# A nanobody against phosphoribosyl-ATP pyrophosphatase

The binder covers a short loop and the neighbouring helices of phosphoribosyl-ATP pyrophosphatase from Alkalilimnicola ehrlichii, a surface that mixes aromatic and charged side chains. All structures and binding changes described here are computed predictions, not observations.

Target sequence: MSEQRDILKALAEVLEERRQADPATSYVAKLHHKGLDAILKKVGEEATEAVVAAKGGDRSQVIYETADLWFHSLIMLSACDAGPDDVLAELERRFGLSGIDEKAARNGQ

Starting nanobody: QVQLVESGGGLVQAGDSLRLSCAASGRTSSLPWMGWFRQAPGKERERVASIFFDDGDTDYADSVKGRFTISRDNAKRTLYLQMNTLKPEDTAVYYCAAEGRFVLLYWGQGTQVTVSS

Here is the predicted structure of the unmutated complex.
């Protein structure tokens, strides 16, 4: 539903705000303070946890670990001056939906 | 969910030491950090000390550096604050805090520390 897609945007906005928070009491601020290598290490670790969860066959654990991977991926995107909308736009380009949507919007249909 | 319960507060004299404990229960395995905050009457809540669990980094408010030590017993899921050389200015309600999944903060109920001159 559209509300669930809005969650990624809302989370990305909170994560961007938290870059300015006190690194002593914000995990997100701490990661940005440590720098890109610390963020990338977390992305790799969470990717590994997602793989392990999928190998183990527990559906709820796969969802849980994938959410952690997405969370840290959003932090990585923020560190690179990008956001979830940039990734979604690239996925739409590959799927071909943006061209269809643009035609529909122009035609008023 | 995470539940935090403080203990160890009390009435002491200036110069004394006191050790606060915070028992964490529930889903505590992924907490990135825990810390202590305090609030004196009529003042805003302020950070006292924090510890990040991945690397053991600690941070202290300037007013308590050299006097207070934060630590954790990983096996028992307990956070400690050792408070040495207490001053009347340290009088406050002390709160344990943790950051949970994503940006969610958890707080304990607080424990009163009163330091008389």
């Amino acid at each position: 539903m559209s509300e669930q897609r809005d969650i990624l945007k809302a989370l990305a906005e909170v994560l961007e705000e938290r870059r300015q928070a006190d690194p002593a009491t914000s995990y997100v601020a701490k990661l940005h303070h440590k720098g890109l290598d610390a963020i990338l290490k977390k992305v790799g670790e969470e990717a590994t946890e997602a793989v392990v969860a999928a190998k183990g066959g527990d559906r709820s654990q796969v969802i849980y670990e994938t959410a952690d991977l997405w969370f840290h991926s959003l932090i990585m995107l923020s560190a690179c001056d990008a956001g979830p909308d940039d990734v979604l736009a690239e996925l739409e380009r590959r799927f071909g939906l943006s061209g269809i949507d643009e035609k529909a919007a122009r035609n008023g249909q | 969910q995470v539940q935090l319960v403080e203990s160890g507060g009390g009435l002491v004299q200036a110069g004394d030491s006191l050790r606060l404990s915070c028992a964490a229960s529930g889903r505590t395995s992924s907490l990135p950090w825990m810390g202590w905050f305090r609030q004196a009457p009529g003042k805003e809540r302020e950070r006292v000390a924090s510890i990040f669990f991945d690397d053991g980094d600690t941070d202290y408010a300037d007013s308590v550096k050299g006097r207070f030590t934060i630590s954790r017993d990983n096996a028992k899921r307990t956070l400690y604050l050792q408070m040495n050389t207490l001053k009347p200015e340290d009088t406050a309600v002390y709160y344990c805090a943790a950051e949970g999944r994503f940006v969610l903060l958890y707080w304990g109920q607080g424990t009163q520390v009163t330091v008389s001159s």

Numbering runs sequentially along each chain rather than following an antibody scheme. Every mutation is in the binder, whose three recognition loops are CDR1, CDR2 and CDR3.

## CDR2 and the adjoining CDR1

The first design changes aspartate 54 to asparagine and aspartate 59 to threonine, both in CDR2. Asp54 grazes target Lys42, and Asp59 rests against target Ala24. Predicted binding drops relative to the starting nanobody. The model cannot place the mutant reliably, so blaming lost negative charge near the target's lysines is only a guess.

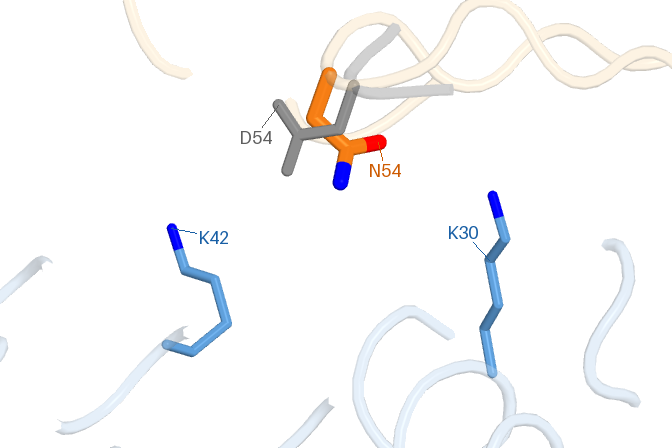
Aspartate 54 to asparagine near target Lys30 and Lys42, with the old side chain gray, the new one orange and target residues blue. In every panel, a dashed line is a polar contact in that particular model; the text goes by what most predictions agree on, which may be fewer bonds.

The next mutation is phenylalanine 52 to leucine, replacing a CDR2 ring that lies against target Pro23, Ala24, Tyr27 and Lys30. Against the starting nanobody, the computed result is far worse. No dependable complex emerges, but leucine probably cannot cover the same surface as a broad, flat ring.

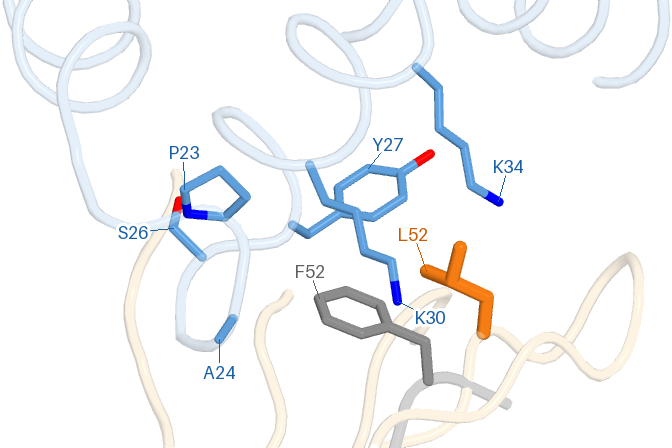
Phenylalanine 52 to leucine beside target Pro23, Ala24, Tyr27 and Lys30.

Phenylalanine 52 to threonine is then paired with proline 32 to isoleucine in CDR1. Both original residues touch target Tyr27. With this pair included, the binder is expected to underperform the starting nanobody. Its placement is uncertain, and the two effects cannot be separated.

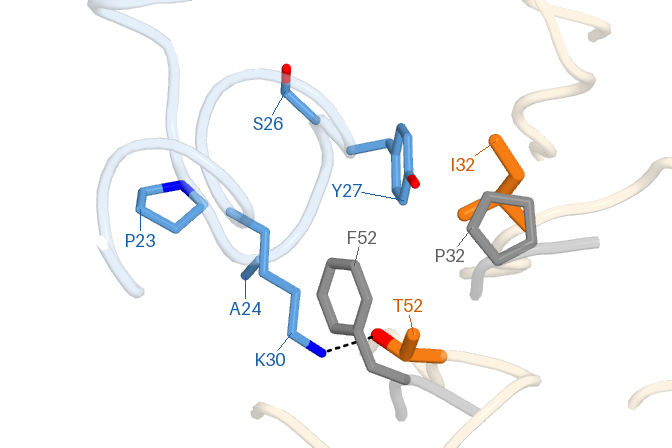
Phenylalanine 52 to threonine and proline 32 to isoleucine around target Ala24, Tyr27 and Lys30.

Aspartate 54 to glutamate lengthens the side chain that grazes target Lys42. Per the model, binding moves upward, and this becomes the best design so far. Binder Arg27 gains a hydrogen bond to target Tyr64, and binder Arg101 settles against target Asp68. Glu54 itself lies near the like-charged target Glu45, so its own contacts do not explain the gain; a small shift of the whole binder may.

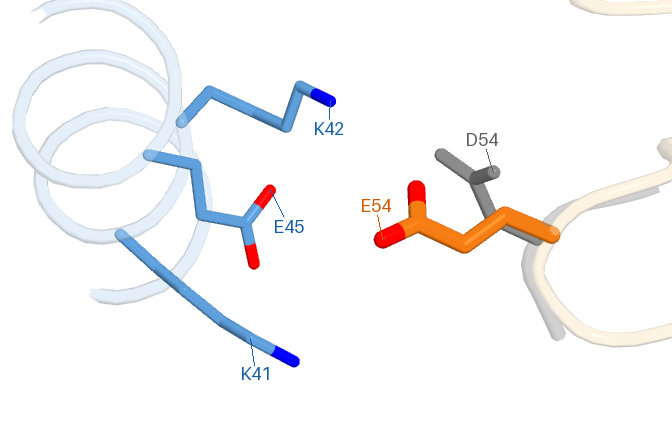
Aspartate 54 to glutamate near target Lys41, Lys42 and Glu45.

## CDR3 and the target helices

With Glu54 carried forward, aspartate 59 to isoleucine accompanies arginine 101 to serine. Asp59 touches target Ala24, while Arg101, in CDR3, hydrogen-bonds to target Tyr64 and forms a salt bridge with Asp68. The predicted effect on target engagement is a reduction. Ile59 still meets Ala24, but Ser101 finds no lasting partner. The binder also loses the hydrogen bond from its Arg27 to Tyr64 and its Phe52 contact with target Tyr27. Either mutation could be responsible.

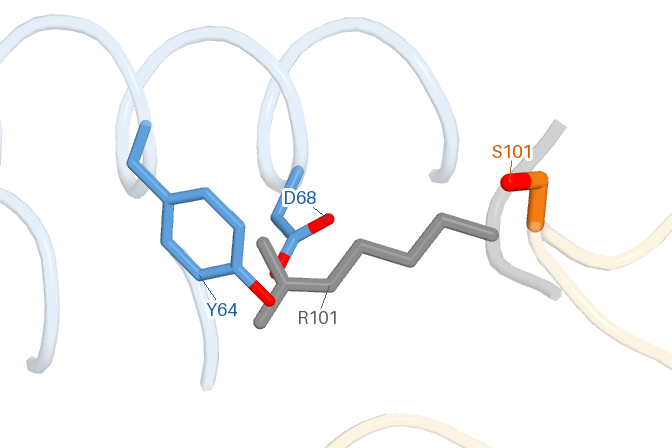
Arginine 101 to serine beside target Tyr64 and Asp68.

Phenylalanine 102 to tyrosine adds a hydroxyl to a CDR3 ring that contacts target Ala67 and Phe71. Modelled binding stays level, and Phe102 is retained. The tyrosine sits among target Tyr27, Phe71 and His72, apparently exchanging one set of contacts for another of similar value.

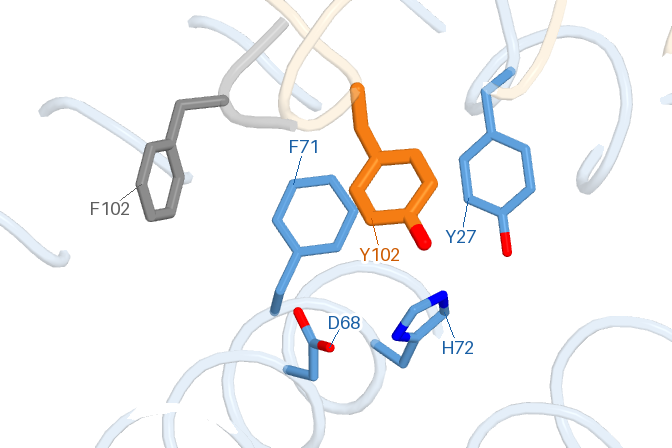
Phenylalanine 102 to tyrosine among target Tyr27, Asp68, Phe71 and His72, with the old binder overlaid on the new pose.

Glutamate 99 to leucine and arginine 101 to asparagine alter CDR3 together. Glu99 forms a salt bridge with target Arg18 and a hydrogen bond to the backbone of target Tyr27; Arg101 engages Tyr64 and Asp68. Beside the best design so far, this one is predicted to be far worse. The model finds no trustworthy arrangement, plausibly because neither replacement can form a salt bridge.

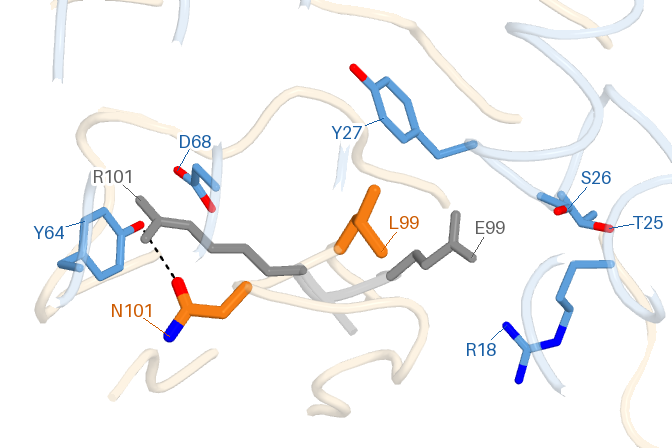
Arginine 101 to asparagine and glutamate 99 to leucine near target Arg18, Tyr27, Tyr64 and Asp68.

## Around the target loop

Proline 32 to serine is combined with threonine 58 to isoleucine. Pro32 leans on target Tyr27, while Thr58, in CDR2, has no persistent target partner. With both present, the binder is expected to outbind the best design so far, and it takes that place. Ser32 keeps the Tyr27 contact, and Ile58 stays clear of the target. Binder Trp33 gains a hydrogen bond to the backbone of target Thr25, although binder Arg27 leaves Tyr64 and Phe52 leaves Pro23. A more flexible CDR1 may let Trp33 settle, but neither mutation is tested alone.

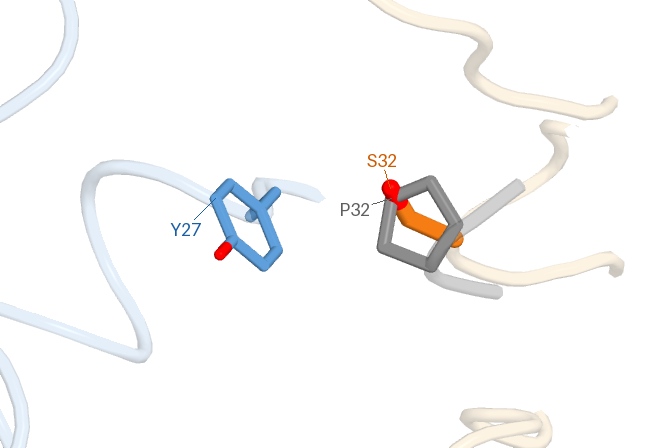
Proline 32 to serine against target Tyr27.

The binder now carries Ser32, Glu54 and Ile58. Tryptophan 33 to serine and aspartate 55 to tyrosine replace the ring against target Thr25 and an acid that here pairs with target Lys30. In the model, binding moves sharply downward. No reliable complex is obtained, and the loss of either interaction could contribute.

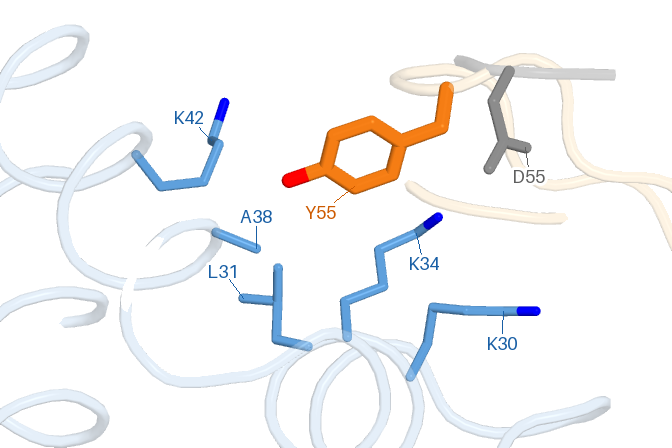
Aspartate 55 to tyrosine near target Lys30, Lys34 and Lys42.

Tryptophan 33 to glutamine comes with arginine 101 to leucine. Trp33 contacts and hydrogen-bonds to target Thr25, and Arg101 now simply lies against target Tyr64. Predicted target engagement is greatly reduced. Gln33 preserves both interactions with Thr25, Leu101 only brushes target Phe71, and binder Asp57 presses against target Lys30. These contacts do little to explain so large a loss, though tryptophan's bulk may matter.

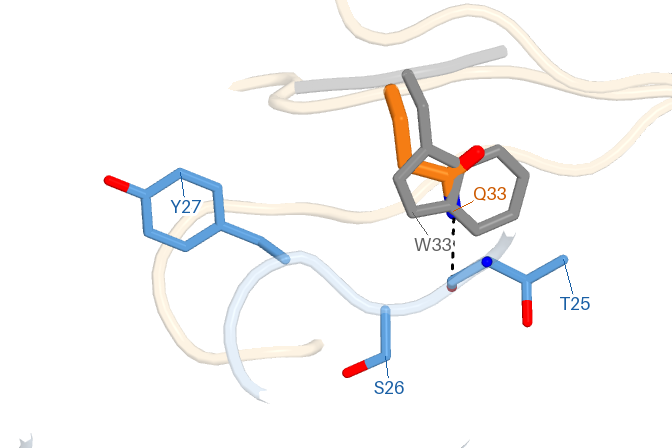
Tryptophan 33 to glutamine beside target Thr25, Ser26 and Tyr27.

Glutamate 99 to leucine is next made alone, at a position touching target Arg18, Ser26 and the Tyr27 backbone. Computed binding drops steeply, and the binder has no well-defined position. This mutation therefore suffices for a large predicted loss, probably because a hydrocarbon side chain can neither balance the arginine's charge nor accept a hydrogen bond.

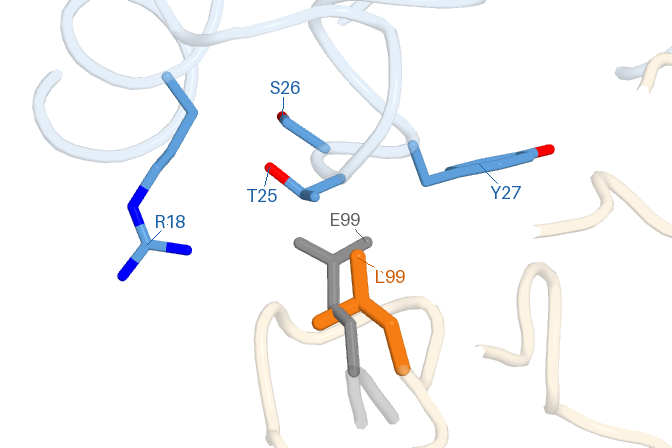
Glutamate 99 to leucine near target Arg18, Ser26 and Tyr27.

Aspartate 55 to serine and aspartate 59 to tyrosine replace the CDR2 acids that meet target Lys30 and Ala24, respectively. The design is computed to be about equivalent to the best so far and is not adopted. Ser55 hydrogen-bonds to Lys30, Tyr59 spans Ala24 and Lys30, and binder Asp57 also presses against the lysine. These contacts may offset the lost salt bridge and the separation of binder Phe52 from target Tyr27.

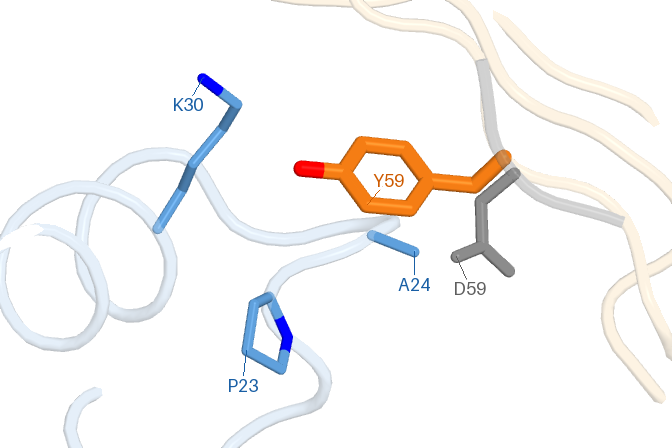
Aspartate 59 to tyrosine beside target Pro23, Ala24 and Lys30.

Phenylalanine 52 to threonine is now joined by glutamate 99 to valine. Phe52 covers target Ala24, Ser26, Tyr27 and Lys30, while Glu99 pairs with target Arg18. Carrying both mutations, the binder is expected to fall far short of the best design so far. Its position is unresolved; short, branched side chains probably replace neither the ring's surface nor the acid's charge.

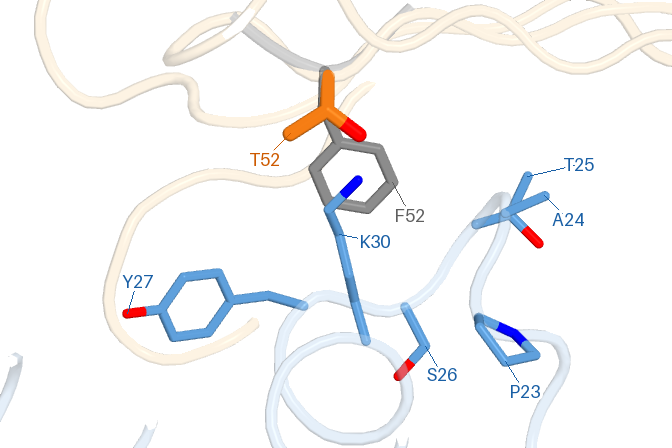
Phenylalanine 52 to threonine near target Ala24, Ser26, Tyr27 and Lys30, with the variant overlaid on the earlier design's pose.

Glutamate 99 to serine puts a small polar group in place of the acid that reaches target Arg18 and the Tyr27 backbone. According to the model, binding moves far downward. There is no credible complex to inspect, but polarity alone appears insufficient without glutamate's length and charge.

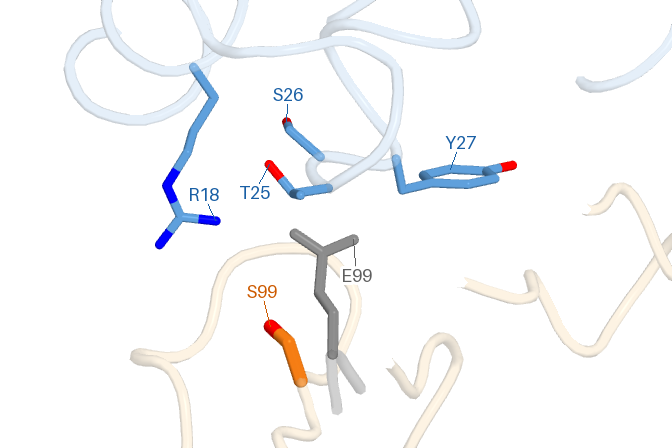
Glutamate 99 to serine near target Arg18, Ser26 and Tyr27.

Serine 30 to methionine changes a CDR1 residue with no regular target contact, while phenylalanine 52 to valine changes the ring lying across target Ala24 and Tyr27. The computed effect on engagement is a large reduction. Met30 just reaches target Tyr64, and Val52 loses hold of the target. The missing ring is the likelier cause, given the earlier result with leucine alone.

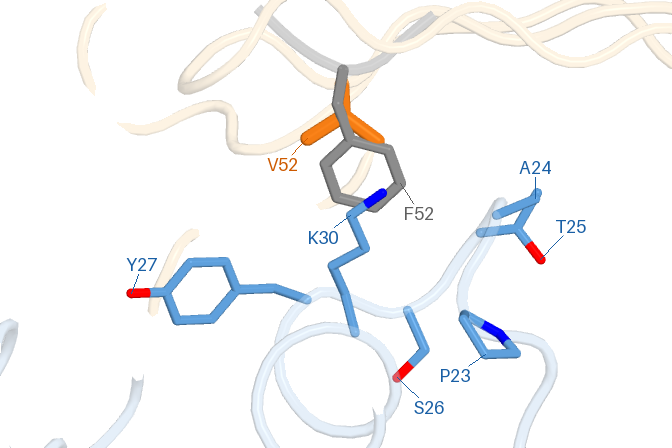
Phenylalanine 52 to valine beside target Ala24, Ser26, Tyr27 and Lys30.

Phenylalanine 52 to leucine returns alongside aspartate 59 to phenylalanine; both original residues touch target Ala24. Predicted binding drops. Leu52 keeps Ala24 and Lys30 but misses target Ser26 and Tyr27, and Phe59 meets only Ala24. A ring at 59 apparently does not make up for one removed at 52.

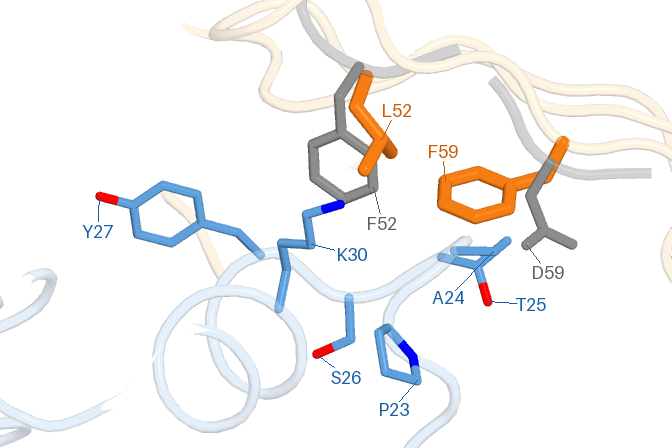
Phenylalanine 52 to leucine and aspartate 59 to phenylalanine around target Ala24, Tyr27 and Lys30.

## The charged and aromatic flanks

Glutamate 99 to glutamine and arginine 101 to phenylalanine replace the binder's partners for target Arg18 and Tyr64. Compared with the best design so far, the prediction is far worse. Gln99 keeps the hydrogen bond to the target Tyr27 backbone but loses the salt bridge. Phe101 lies against Tyr27, and binder Val103 gains contact with target Val14. Since glutamine nearly matches glutamate in shape, the result suggests that charge matters, although Phe101 may share the blame.

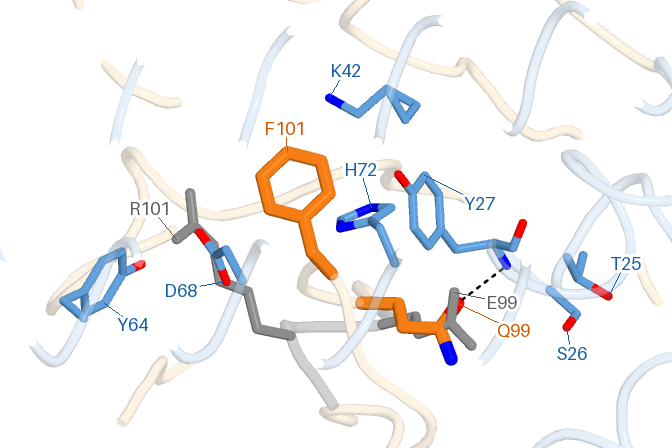
Glutamate 99 to glutamine and arginine 101 to phenylalanine near target Ser26, Tyr27 and Tyr64.

Aspartate 57 to serine changes a CDR2 acid that forms a salt bridge with target Lys30. With this mutation, the binder is expected to track the best design so far closely, and Asp57 stays. Ser57 hydrogen-bonds to the lysine, which may suffice because binder Asp55 remains nearby.

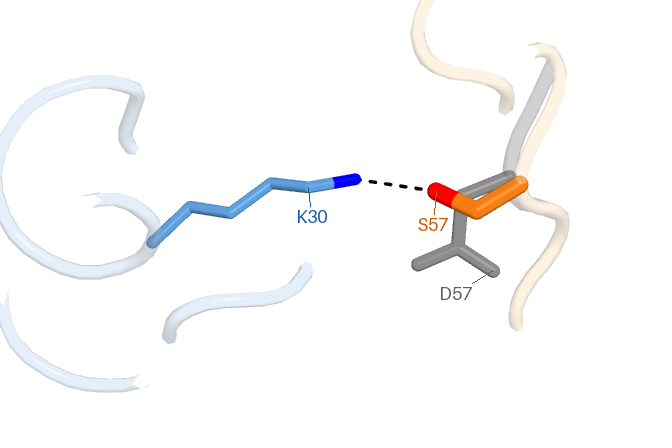
Aspartate 57 to serine beside target Lys30.

Arginine 101 to glutamine is paired with phenylalanine 102 to tyrosine. The original residues rest against target Tyr64 and Phe71, respectively. Per the model, binding moves upward, and both mutations are kept. Gln101 has no consistent partner, while Tyr102 nestles among target Tyr27, Asp68, Phe71 and His72 and hydrogen-bonds to Asp68. Tyrosine alone made little difference in an earlier background, so the gain may depend on Gln101 or on the intervening mutations.

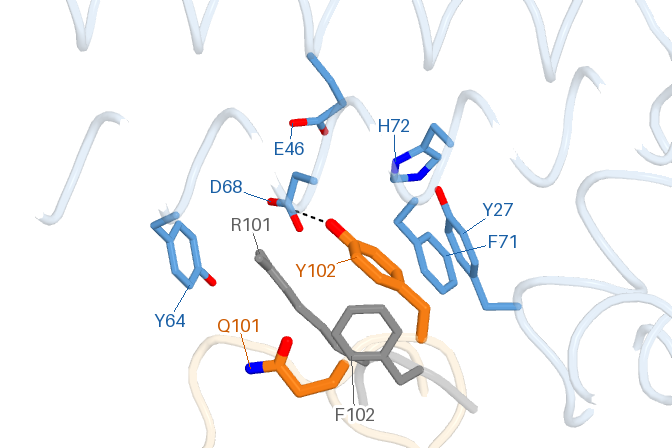
Phenylalanine 102 to tyrosine and arginine 101 to glutamine near target Tyr27, Asp68, Phe71 and His72, with the old binder overlaid on the new pose.

## The whole interface

The best design overall carries Ser32, Glu54, Ile58, Gln101 and Tyr102. It is predicted to bind far better than the starting nanobody, with a confidently modelled interface.

Final sequence: QVQLVESGGGLVQAGDSLRLSCAASGRTSSLSWMGWFRQAPGKERERVASIFFEDGDIDYADSVKGRFTISRDNAKRTLYLQMNTLKPEDTAVYYCAAEGQYVLLYWGQGTQVTVSS

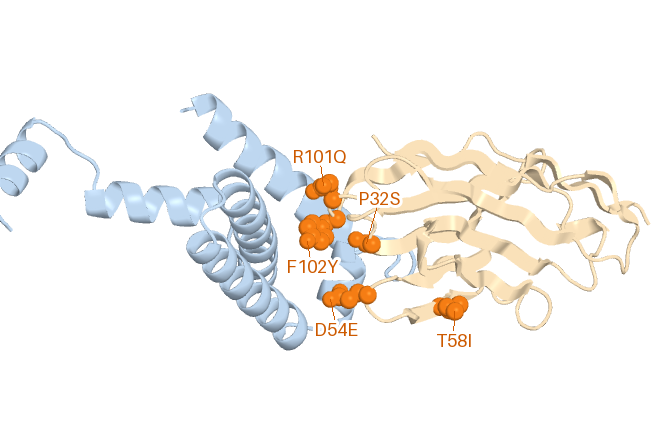
The final complex, with the target pale blue, the binder pale orange and side chains that differ from the start as orange spheres.

The predictions favor a binder that grips the target from Ala24 to Tyr27, with phenylalanine at binder position 52 and glutamate at 99, the latter also pairing with target Arg18. Tryptophan at 33 appears preferred against target Thr25, although it is only ever replaced alongside another mutation. Framework residues Phe37 and Arg47 and CDR2 residue Ser50, all untested, complete this grip.

On one flank, the model favors acidic or polar CDR2 side chains facing the target's lysines. Glu54 pairs with Lys42 in the final complex, and serine is tolerated at 57, or at 55 together with Tyr59. On the other flank, it favors an aromatic residue at 102 against target Phe71, best as a tyrosine that reaches Asp68, with glutamine at 101. Serine suits position 32 in combination with Ile58.

The changes to avoid, by these predictions, are smaller nonaromatic residues at 52, neutral residues at 99 and, less certainly, loss of the tryptophan at 33.